Designing an antibody Fv against a Staphylococcus aureus KOW motif-containing protein

The target was the KOW motif-containing protein of Staphylococcus aureus: LKQMGLKEKRIDVQLEVGEQVRIKSAPFANQVGEVQEIETDKFKLTALVDMFGRETPVEVEFDQIENL

The starting Fv, numbered sequentially along each chain, was: VH: QVQLVQSGAEMKKPGSSVKVSCKASGGSYRSLIIDWVRQAPGQGLEWMGGIFAIRDKPKYAEKFQGRLTITADRATNTAYMELSSLRFEDTAIYYCARLGLSIESFGALAYWGQGTLVTVSS VL: DIVMTQSPLSLPVTPGEPASISCRSNQSLPSENSPPGLNWYLQRPGQSPQVLIYFVSNRAPGVPDRFSGSGSGTDFTLKISRVEAEDVGVYYCMQIFSEPFTFGPGTKVDIK

Predicted complex (target, then binder):
């Protein structure tokens, strides 16, 4: 059982590669990204975000995103 | 931690080619985006192109189209640039730089190699 | 190509005093779904560039809060609230909205 700090959240809904998440953190609040990789043991994932037509990966922590 | 280590300095003649390597460590190949930026002596920075490694999608500034080839190798986590038909004005330090991995550096060239001096002379 | 300019090109400063660097683009950088794609880098003497500010105003990790960025449209500013000796170097703005990505010509900050 891994205990994480108060700032991290467990996602109650299953997240899978290929699903979409919304970024909550500035400067990209409300941007949508497609999950490419999930590191459940580190409570983070990599999503692909479309920035000015450029496919760009971003690592986000579970508390920086929300399910769609 | 993310590190980029480039190959050593090169002395080249006009008309030849140079290939510079950029070995990435401390990050995932799936998120590896490497841009190449050069700096002629006493001059500013010039973006040349880049590659999203897992997609094998290079991009080139039009000025270098036809002379520049950017590739990546998954087995070694290494990006390469090759610049052909070298001219005297191609003398520069060539940097590789990686886009930031987190929301707090996203879209920025957050990690830079040490630079590779390429000198083109007769 | 989007042309970036900077002013001044040379900026002698006294330690402890503020400094301000202007960056201008010849086309507006959009801000509809994100802040403008405008980043700032510092290259200290003999070193590789390092990122200071991304997307106009966001400090990269480890960058002191004496650095701040602002601006929109075609006009952007980097401010150093209190210059320190380690801040000597060349400051570049860079647009990442449209390929080819382009840097400003640089502003060399030096101690008087």
């Amino acid at each position: 059982l891994k205990q994480m700090g108060l700032k991290e959240k467990r996602i109650d809904v299953q997240l899978e590669v290929g699903e979409q998440v919304r970024i909550k953190s500035a400067p990209f609040a409300n941007q949508v990204g497609e999950v490419q990789e999930i590191e459940t043991d580190k409570f983070k994932l990599t999503a692909l975000v479309d920035m000015f037509g450029r496919e760009t990966p971003v690592e986000v922590e579970f508390d920086q995103i929300e399910n769609l | 931690q993310v590190q980029l280590v480039q190959s050593g300095a090169e002395m080249k003649k006009p008309g030849s080619s140079v290939k510079v390597s950029c070995k990435a460590s401390g990050g995932s190949y799936r998120s590896l985006i490497i841009d190449w930026v050069r700096q002629a002596p006493g001059q500013g920075l010039e973006w040349m192109g880049g590659i999203f490694a897992i997609r094998d999608k290079p991009k080139y500034a039009e000025k270098f189209q036809g002379r520049l080839t950017i590739t990546a190798d998954r087995a070694t986590n290494t990006a390469y640039m090759e610049l052909s038909s070298l001219r005297f004005e191609d003398t520069a330090i060539y940097y590789c730089a990686r886009l930031g991995l987190s929301i707090e550096s996203f879209g920025a060239l957050a990690y830079w190699g040490q630079g590779t001096l390429v000198t083109v002379s007769s | 190509d989007i042309v970036m300019t900077q002013s001044p090109l040379s900026l002698p400063v006294t330690p402890g005093e503020p400094a301000s660097i202007s960056c201008r683009s010849n086309q507006s950088l959009p801000s509809e779904n994100s802040p403008p794609g405008l980043n700032w880098y510092l290259q200290r003497p003999g070193q590789s560039p390092q990122v200071l500010i991304y997307f106009v105003s966001n400090r990269a990790p480890g960058v002191p809060d004496r650095f701040s960025g602002s601006g929109s449209g075609t006009d952007f500013t980097l401010k150093i609230s209190r210059v320190e000796a380690e801040d000597v170097g060349v400051y570049y703005c860079m647009q990442i909205f449209s390929e080819p990505f382009t840097f400003g010509p640089g502003t060399k900050v030096d101690i008087k």

All structures and effects on binding described here were computational predictions, and none was measured.

1. The first mutant carried heavy-chain G100Y, at a CDR-H3 glycine that only grazed target Pro57. Predicted affinity fell, and the starting design remained the running best. The mutant could not be placed reliably on the target. Tyrosine may have been too bulky, or the loop may have needed glycine's flexibility.

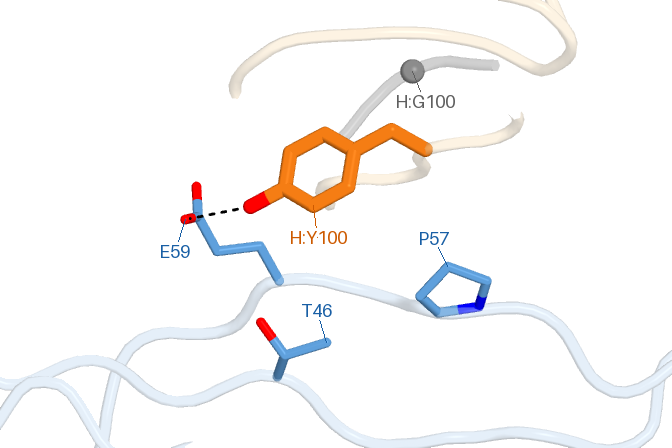
Heavy-chain G100Y is shown with the old residue in gray, the new one in orange, and target Thr46, Pro57 and Glu59 in blue. In every panel, a dashed line is a polar contact in that particular model; the text counts only contacts that most of the models share.

2. Heavy-chain S31G removed a CDR-H1 side chain that rested against target Pro57. Predicted affinity was essentially unchanged, so serine stayed. Glycine made only faint contact with the proline, but heavy-chain Leu101 now leaned on it, perhaps compensating.

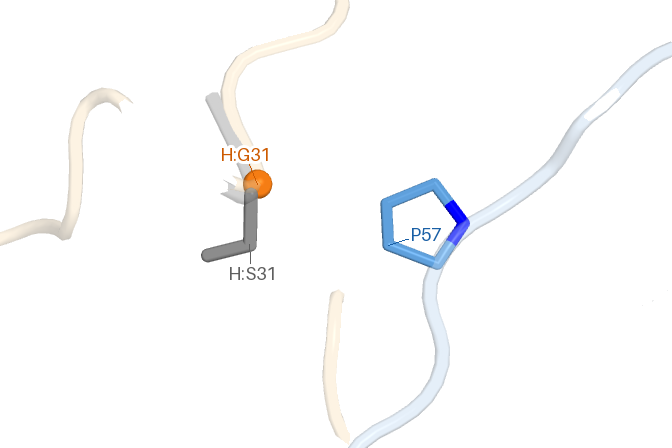
Heavy-chain S31G is shown beside target Pro57.

3. Light-chain G37R replaced a CDR-L1 glycine in marginal contact with target Phe52. The mutant came out far behind in the prediction and was dropped. No dependable binding geometry emerged; a long, charged side chain probably fitted poorly beside that aromatic ring.

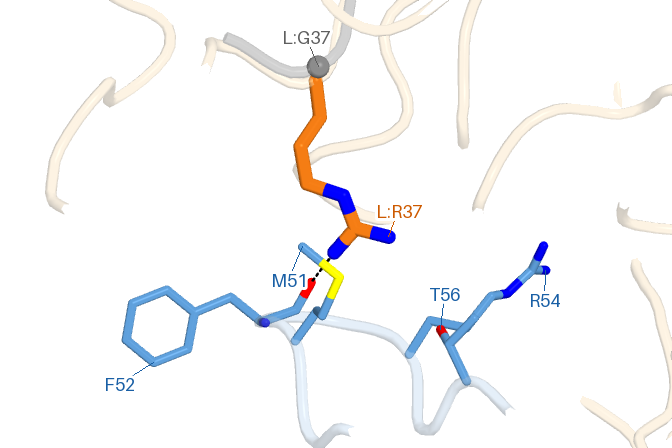
Light-chain G37R appears with target Met51, Phe52, Arg54 and Thr56.

4. Light-chain N33H altered a CDR-L1 residue whose backbone hydrogen-bonded to target Gln31. Predicted affinity held about level, and the running best stood. Histidine kept the bond, as was plausible for an interaction made by the main chain.

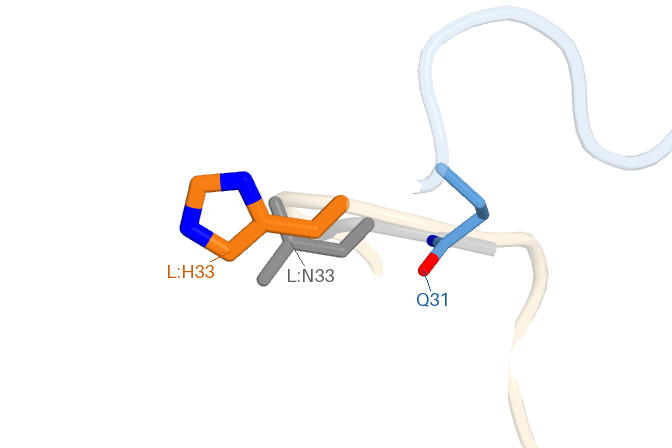
Light-chain N33H is drawn next to target Gln31.

5. Heavy-chain L99V shortened a CDR-H3 leucine that brushed target Arg54 and Thr56. Predicted affinity rose, making this mutant the running best. Valine brushed only Thr56. Elsewhere, the backbone of heavy-chain Arg30 gained a hydrogen bond to target Gln36 and heavy-chain Leu101 met target Pro57, while light-chain Phe55 lost contact with target Phe52. The benefit was probably indirect, with the smaller residue letting the loops settle differently.

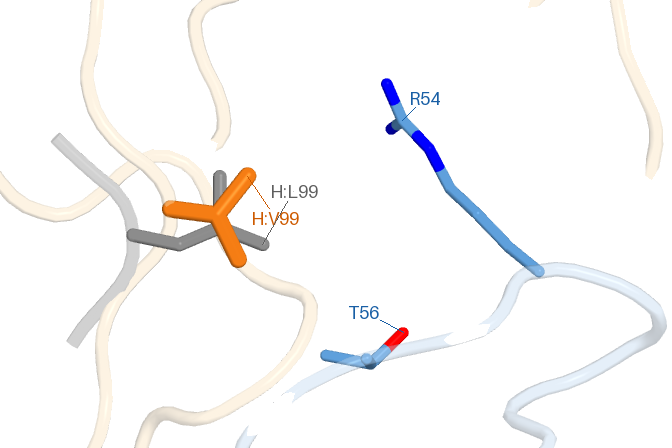
Heavy-chain L99V is shown with target Arg54 and Thr56.

6. Light-chain P35V exchanged a CDR-L1 proline that lay against target Pro27 and Phe28. The change was predicted to destabilize the complex and was not kept. Valine retained Phe28 but lost Pro27, suggesting that the rigid proline ring better matched this nonpolar target loop.

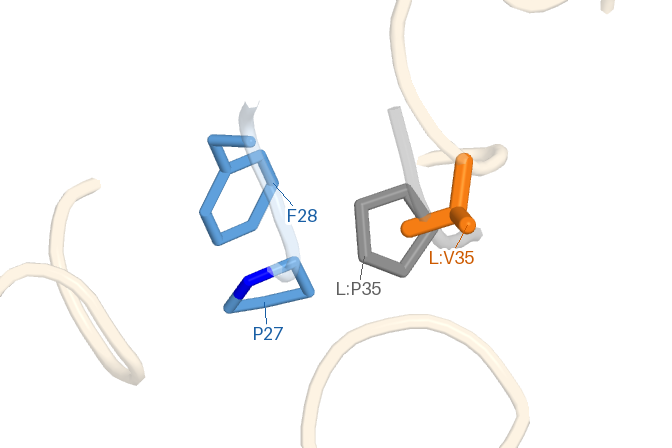
Light-chain P35V appears beside target Pro27 and Phe28.

7. Heavy-chain S102A removed the hydroxyl from a CDR-H3 serine that lightly touched target Val58 and Glu59. Predicted affinity decreased sharply, so serine was retained. Alanine grazed only Glu59, and heavy-chain Ile103 lost target Ile23, although light-chain Phe55 regained target Phe52. The hydroxyl may have supported the loop's shape, but these shifts hardly explained so large a drop.

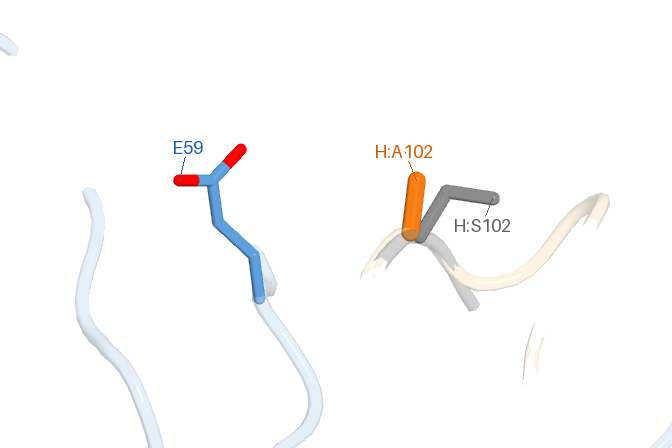
Heavy-chain S102A is drawn with target Glu59.

8. Light-chain P36T replaced a CDR-L1 proline that had no lasting contact with the target. This mutant came out behind in the prediction and was set aside. Threonine made no lasting contact either, while heavy-chain Arg30 lost its bond to target Gln36 and light-chain Ser34 no longer pressed against target Phe28. The proline probably helped position its neighbors.

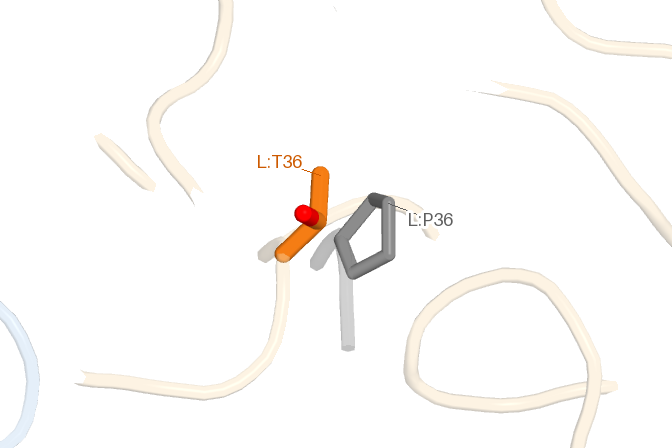
Light-chain P36T is shown with no target residue near enough to draw.

9. Light-chain S34G and F101Y were made together. In CDR-L1, Ser34 had rested on target Phe28, and in CDR-L3, Phe101 had lain against target Arg54. Predicted affinity increased, and both changes entered the running best. Gly34 only skimmed target Pro27 and Phe28. Tyr101 preserved the packing and added hydrogen bonds to target Arg54 and the backbone of target Phe52. Its hydroxyl offered a likely explanation, but neither change was tested alone.

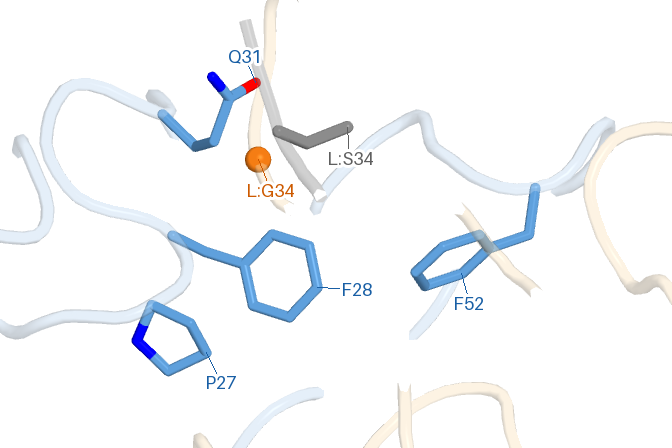
Light-chain S34G appears with target Pro27, Phe28, Gln31 and Phe52.

10. Heavy-chain I54V was paired with light-chain Y101T. The CDR-H2 isoleucine had grazed target Gln36, while the tyrosine had engaged target Phe52 and Arg54. Predicted affinity fell steeply, and neither change was kept. The modelled complex was too uncertain for contacts to be assigned. Threonine was probably too short to replace tyrosine, though the heavy-chain change could have contributed.

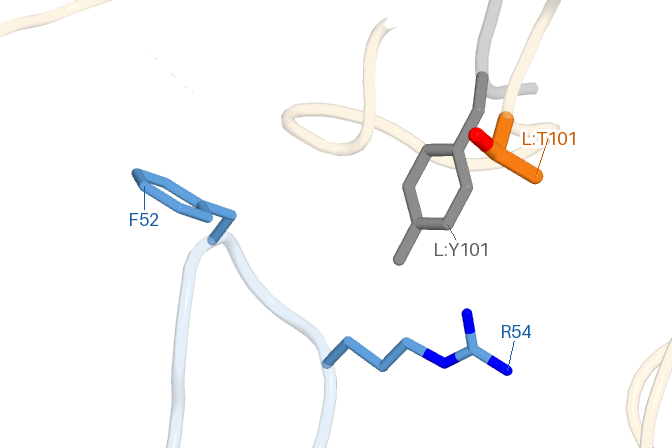
Light-chain Y101T is shown beside target Phe52 and Arg54.

11. Heavy-chain L101T altered a CDR-H3 leucine that contacted target Pro57 and formed a backbone-to-backbone hydrogen bond with target Glu59. The prediction was roughly a tie, so leucine stayed. Threonine preserved both interactions, which likely explained the tolerance. Heavy-chain Phe106 also reached target Pro57. Light-chain Pro35 lost target Pro27 and Phe28, which were picked up by light-chain Asn58 and Tyr54, respectively.

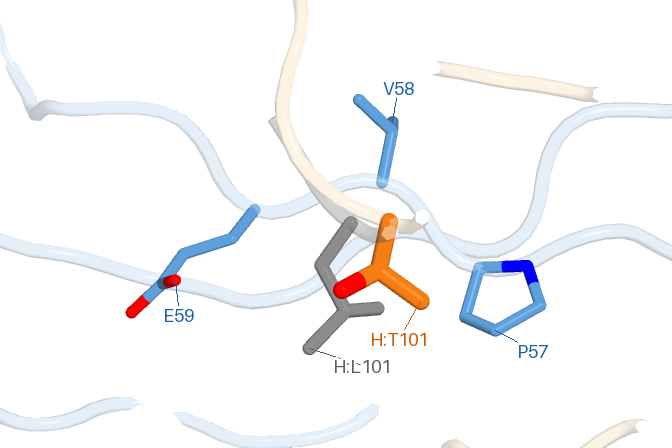
Heavy-chain L101T is drawn with target Pro57, Val58 and Glu59.

12. Light-chain G34D replaced the glycine that skimmed target Pro27 and Phe28. It was predicted to destabilize the complex greatly, and glycine remained. No trustworthy arrangement was found. Because serine and glycine had both been accommodated, the likely problem was a carboxylate beside a nonpolar patch, where shedding water is costly.

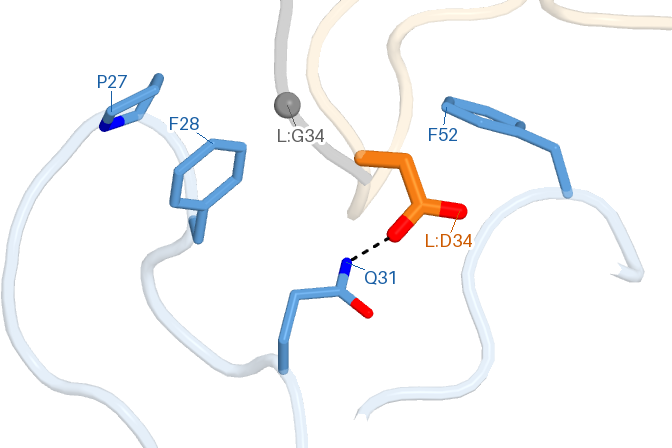
Light-chain G34D appears with target Pro27, Phe28, Gln31 and Phe52.

13. Heavy-chain R55E reversed the charge of a CDR-H2 arginine that formed a salt bridge with target Glu55. Predicted affinity decreased greatly, leaving the running best as it was. The new glutamate sat near target Glu55, so repulsion presumably replaced attraction. Packing shifted too, with heavy-chain Leu101 losing target Pro57 and light-chain Pro35 losing target Phe28, despite gains elsewhere.

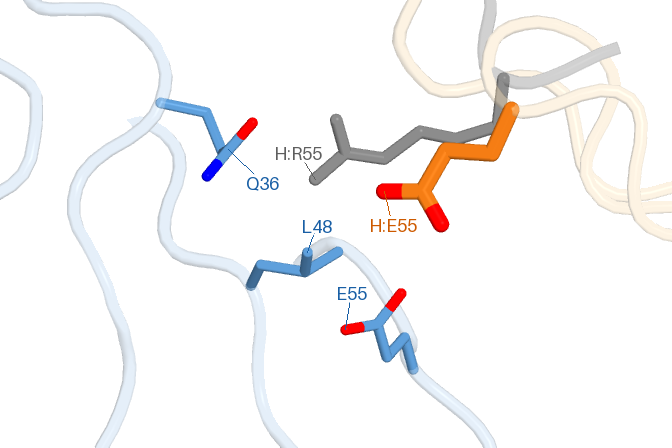
Heavy-chain R55E is shown with target Gln36, Leu48 and Glu55.

14. Light-chain I96T exchanged a CDR-L3 isoleucine that nestled against target Phe52. In the prediction this mutant came out far behind, and it was discarded. Its placement on the target was uncertain, but a smaller, more polar residue probably made a poorer partner for the phenyl ring.

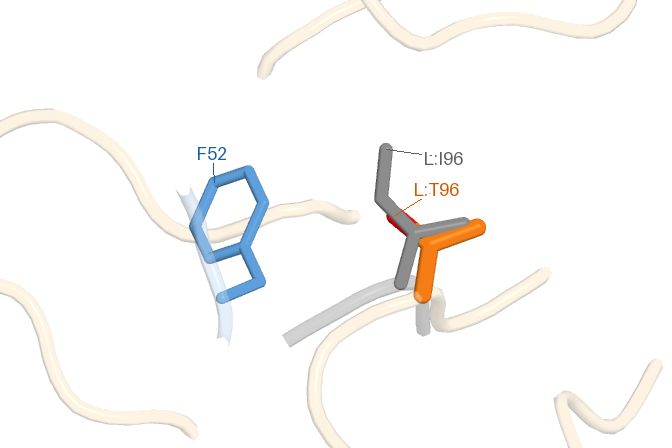
Light-chain I96T is drawn beside target Phe52.

15. Heavy-chain I103R replaced a CDR-H3 isoleucine in contact with target Ile23. A large fall in predicted affinity followed, so isoleucine was kept. Arginine lay against target Phe28 and Gln64 instead, and light-chain Phe55 lost its own contact with Phe28. The long, charged side chain seemed to disrupt a hydrophobic cluster.

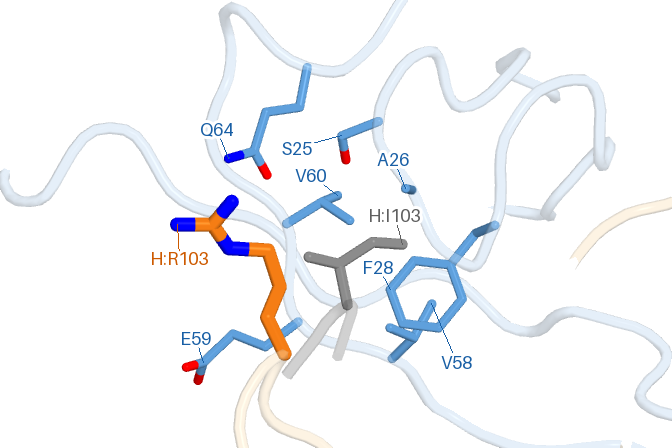
Heavy-chain I103R appears among target Ser25, Ala26, Phe28, Val58, Glu59, Val60 and Gln64.

16. Light-chain E99L replaced a CDR-L3 glutamate that lightly touched target Gly53 and Arg54. The change was predicted to stabilize the complex and joined the running best. Leucine settled against Gly53, light-chain Tyr101 gained packing with target Phe52, and heavy-chain Leu101 reached target Val58, while heavy-chain Ser31 lost target Pro57. Glycine leaves its backbone accessible, and a nonpolar side chain may have covered that surface better.

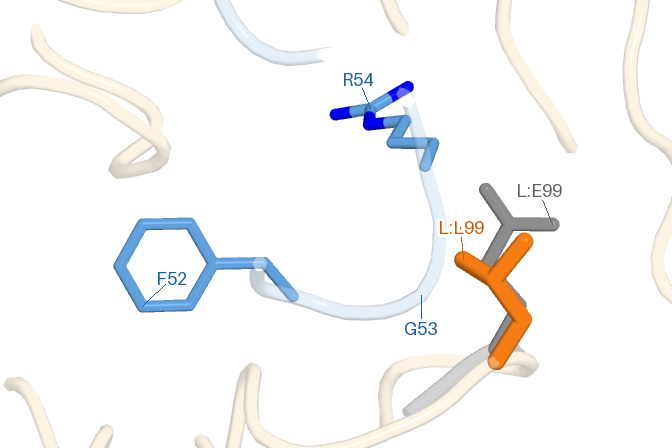
Light-chain E99L is shown with target Phe52, Gly53 and Arg54.

The best design overall combined heavy-chain L99V with light-chain S34G, E99L and F101Y. It came out far ahead of the start in the prediction, with a confidently modelled interface: VH: QVQLVQSGAEMKKPGSSVKVSCKASGGSYRSLIIDWVRQAPGQGLEWMGGIFAIRDKPKYAEKFQGRLTITADRATNTAYMELSSLRFEDTAIYYCARVGLSIESFGALAYWGQGTLVTVSS VL: DIVMTQSPLSLPVTPGEPASISCRSNQSLPSENGPPGLNWYLQRPGQSPQVLIYFVSNRAPGVPDRFSGSGSGTDFTLKISRVEAEDVGVYYCMQIFSLPYTFGPGTKVDIK

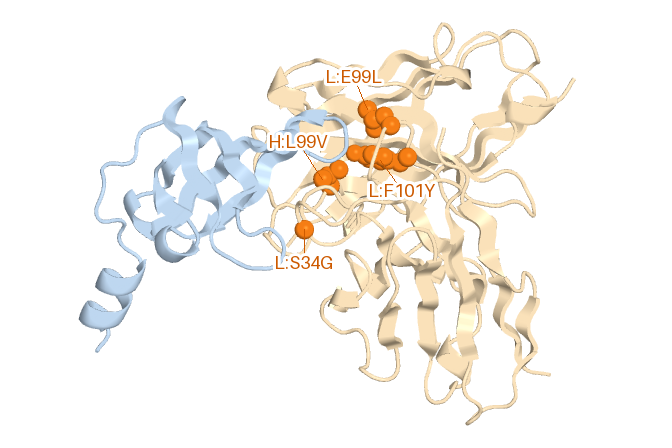
The final complex is shown with the target in pale blue, the binder in pale orange, and side chains that differ from the start as orange spheres.

The predictions favored nonpolar side chains against the target's hydrophobic surface: heavy-chain Ile103 at target Ile23 and Phe28, light-chain Pro35 at target Pro27 and Phe28, and light-chain Ile96 and Leu99 at target Phe52 and Gly53, respectively. Heavy-chain Ile33, Phe52 and Phe106 and light-chain Phe55 supplied further packing but were never varied.

The favored polar partners were heavy-chain Arg55 opposite target Glu55 and, on evidence from paired changes, light-chain Tyr101 at target Phe52 and Arg54. Heavy-chain Asp35, also unvaried, formed a salt bridge with target Arg54. Backbone hydrogen bonds from heavy-chain position 101 and light-chain position 33 tolerated the substitutions tried.

Within the loops, the predictions preferred heavy-chain Val99, Gly100 and Ser102 and light-chain Pro36, despite their sparse contacts. They disfavored bulk at heavy-chain position 100, an acid facing target Glu55, a polar residue at light-chain position 96, and charged replacements at light-chain positions 34 and 37 or heavy-chain position 103.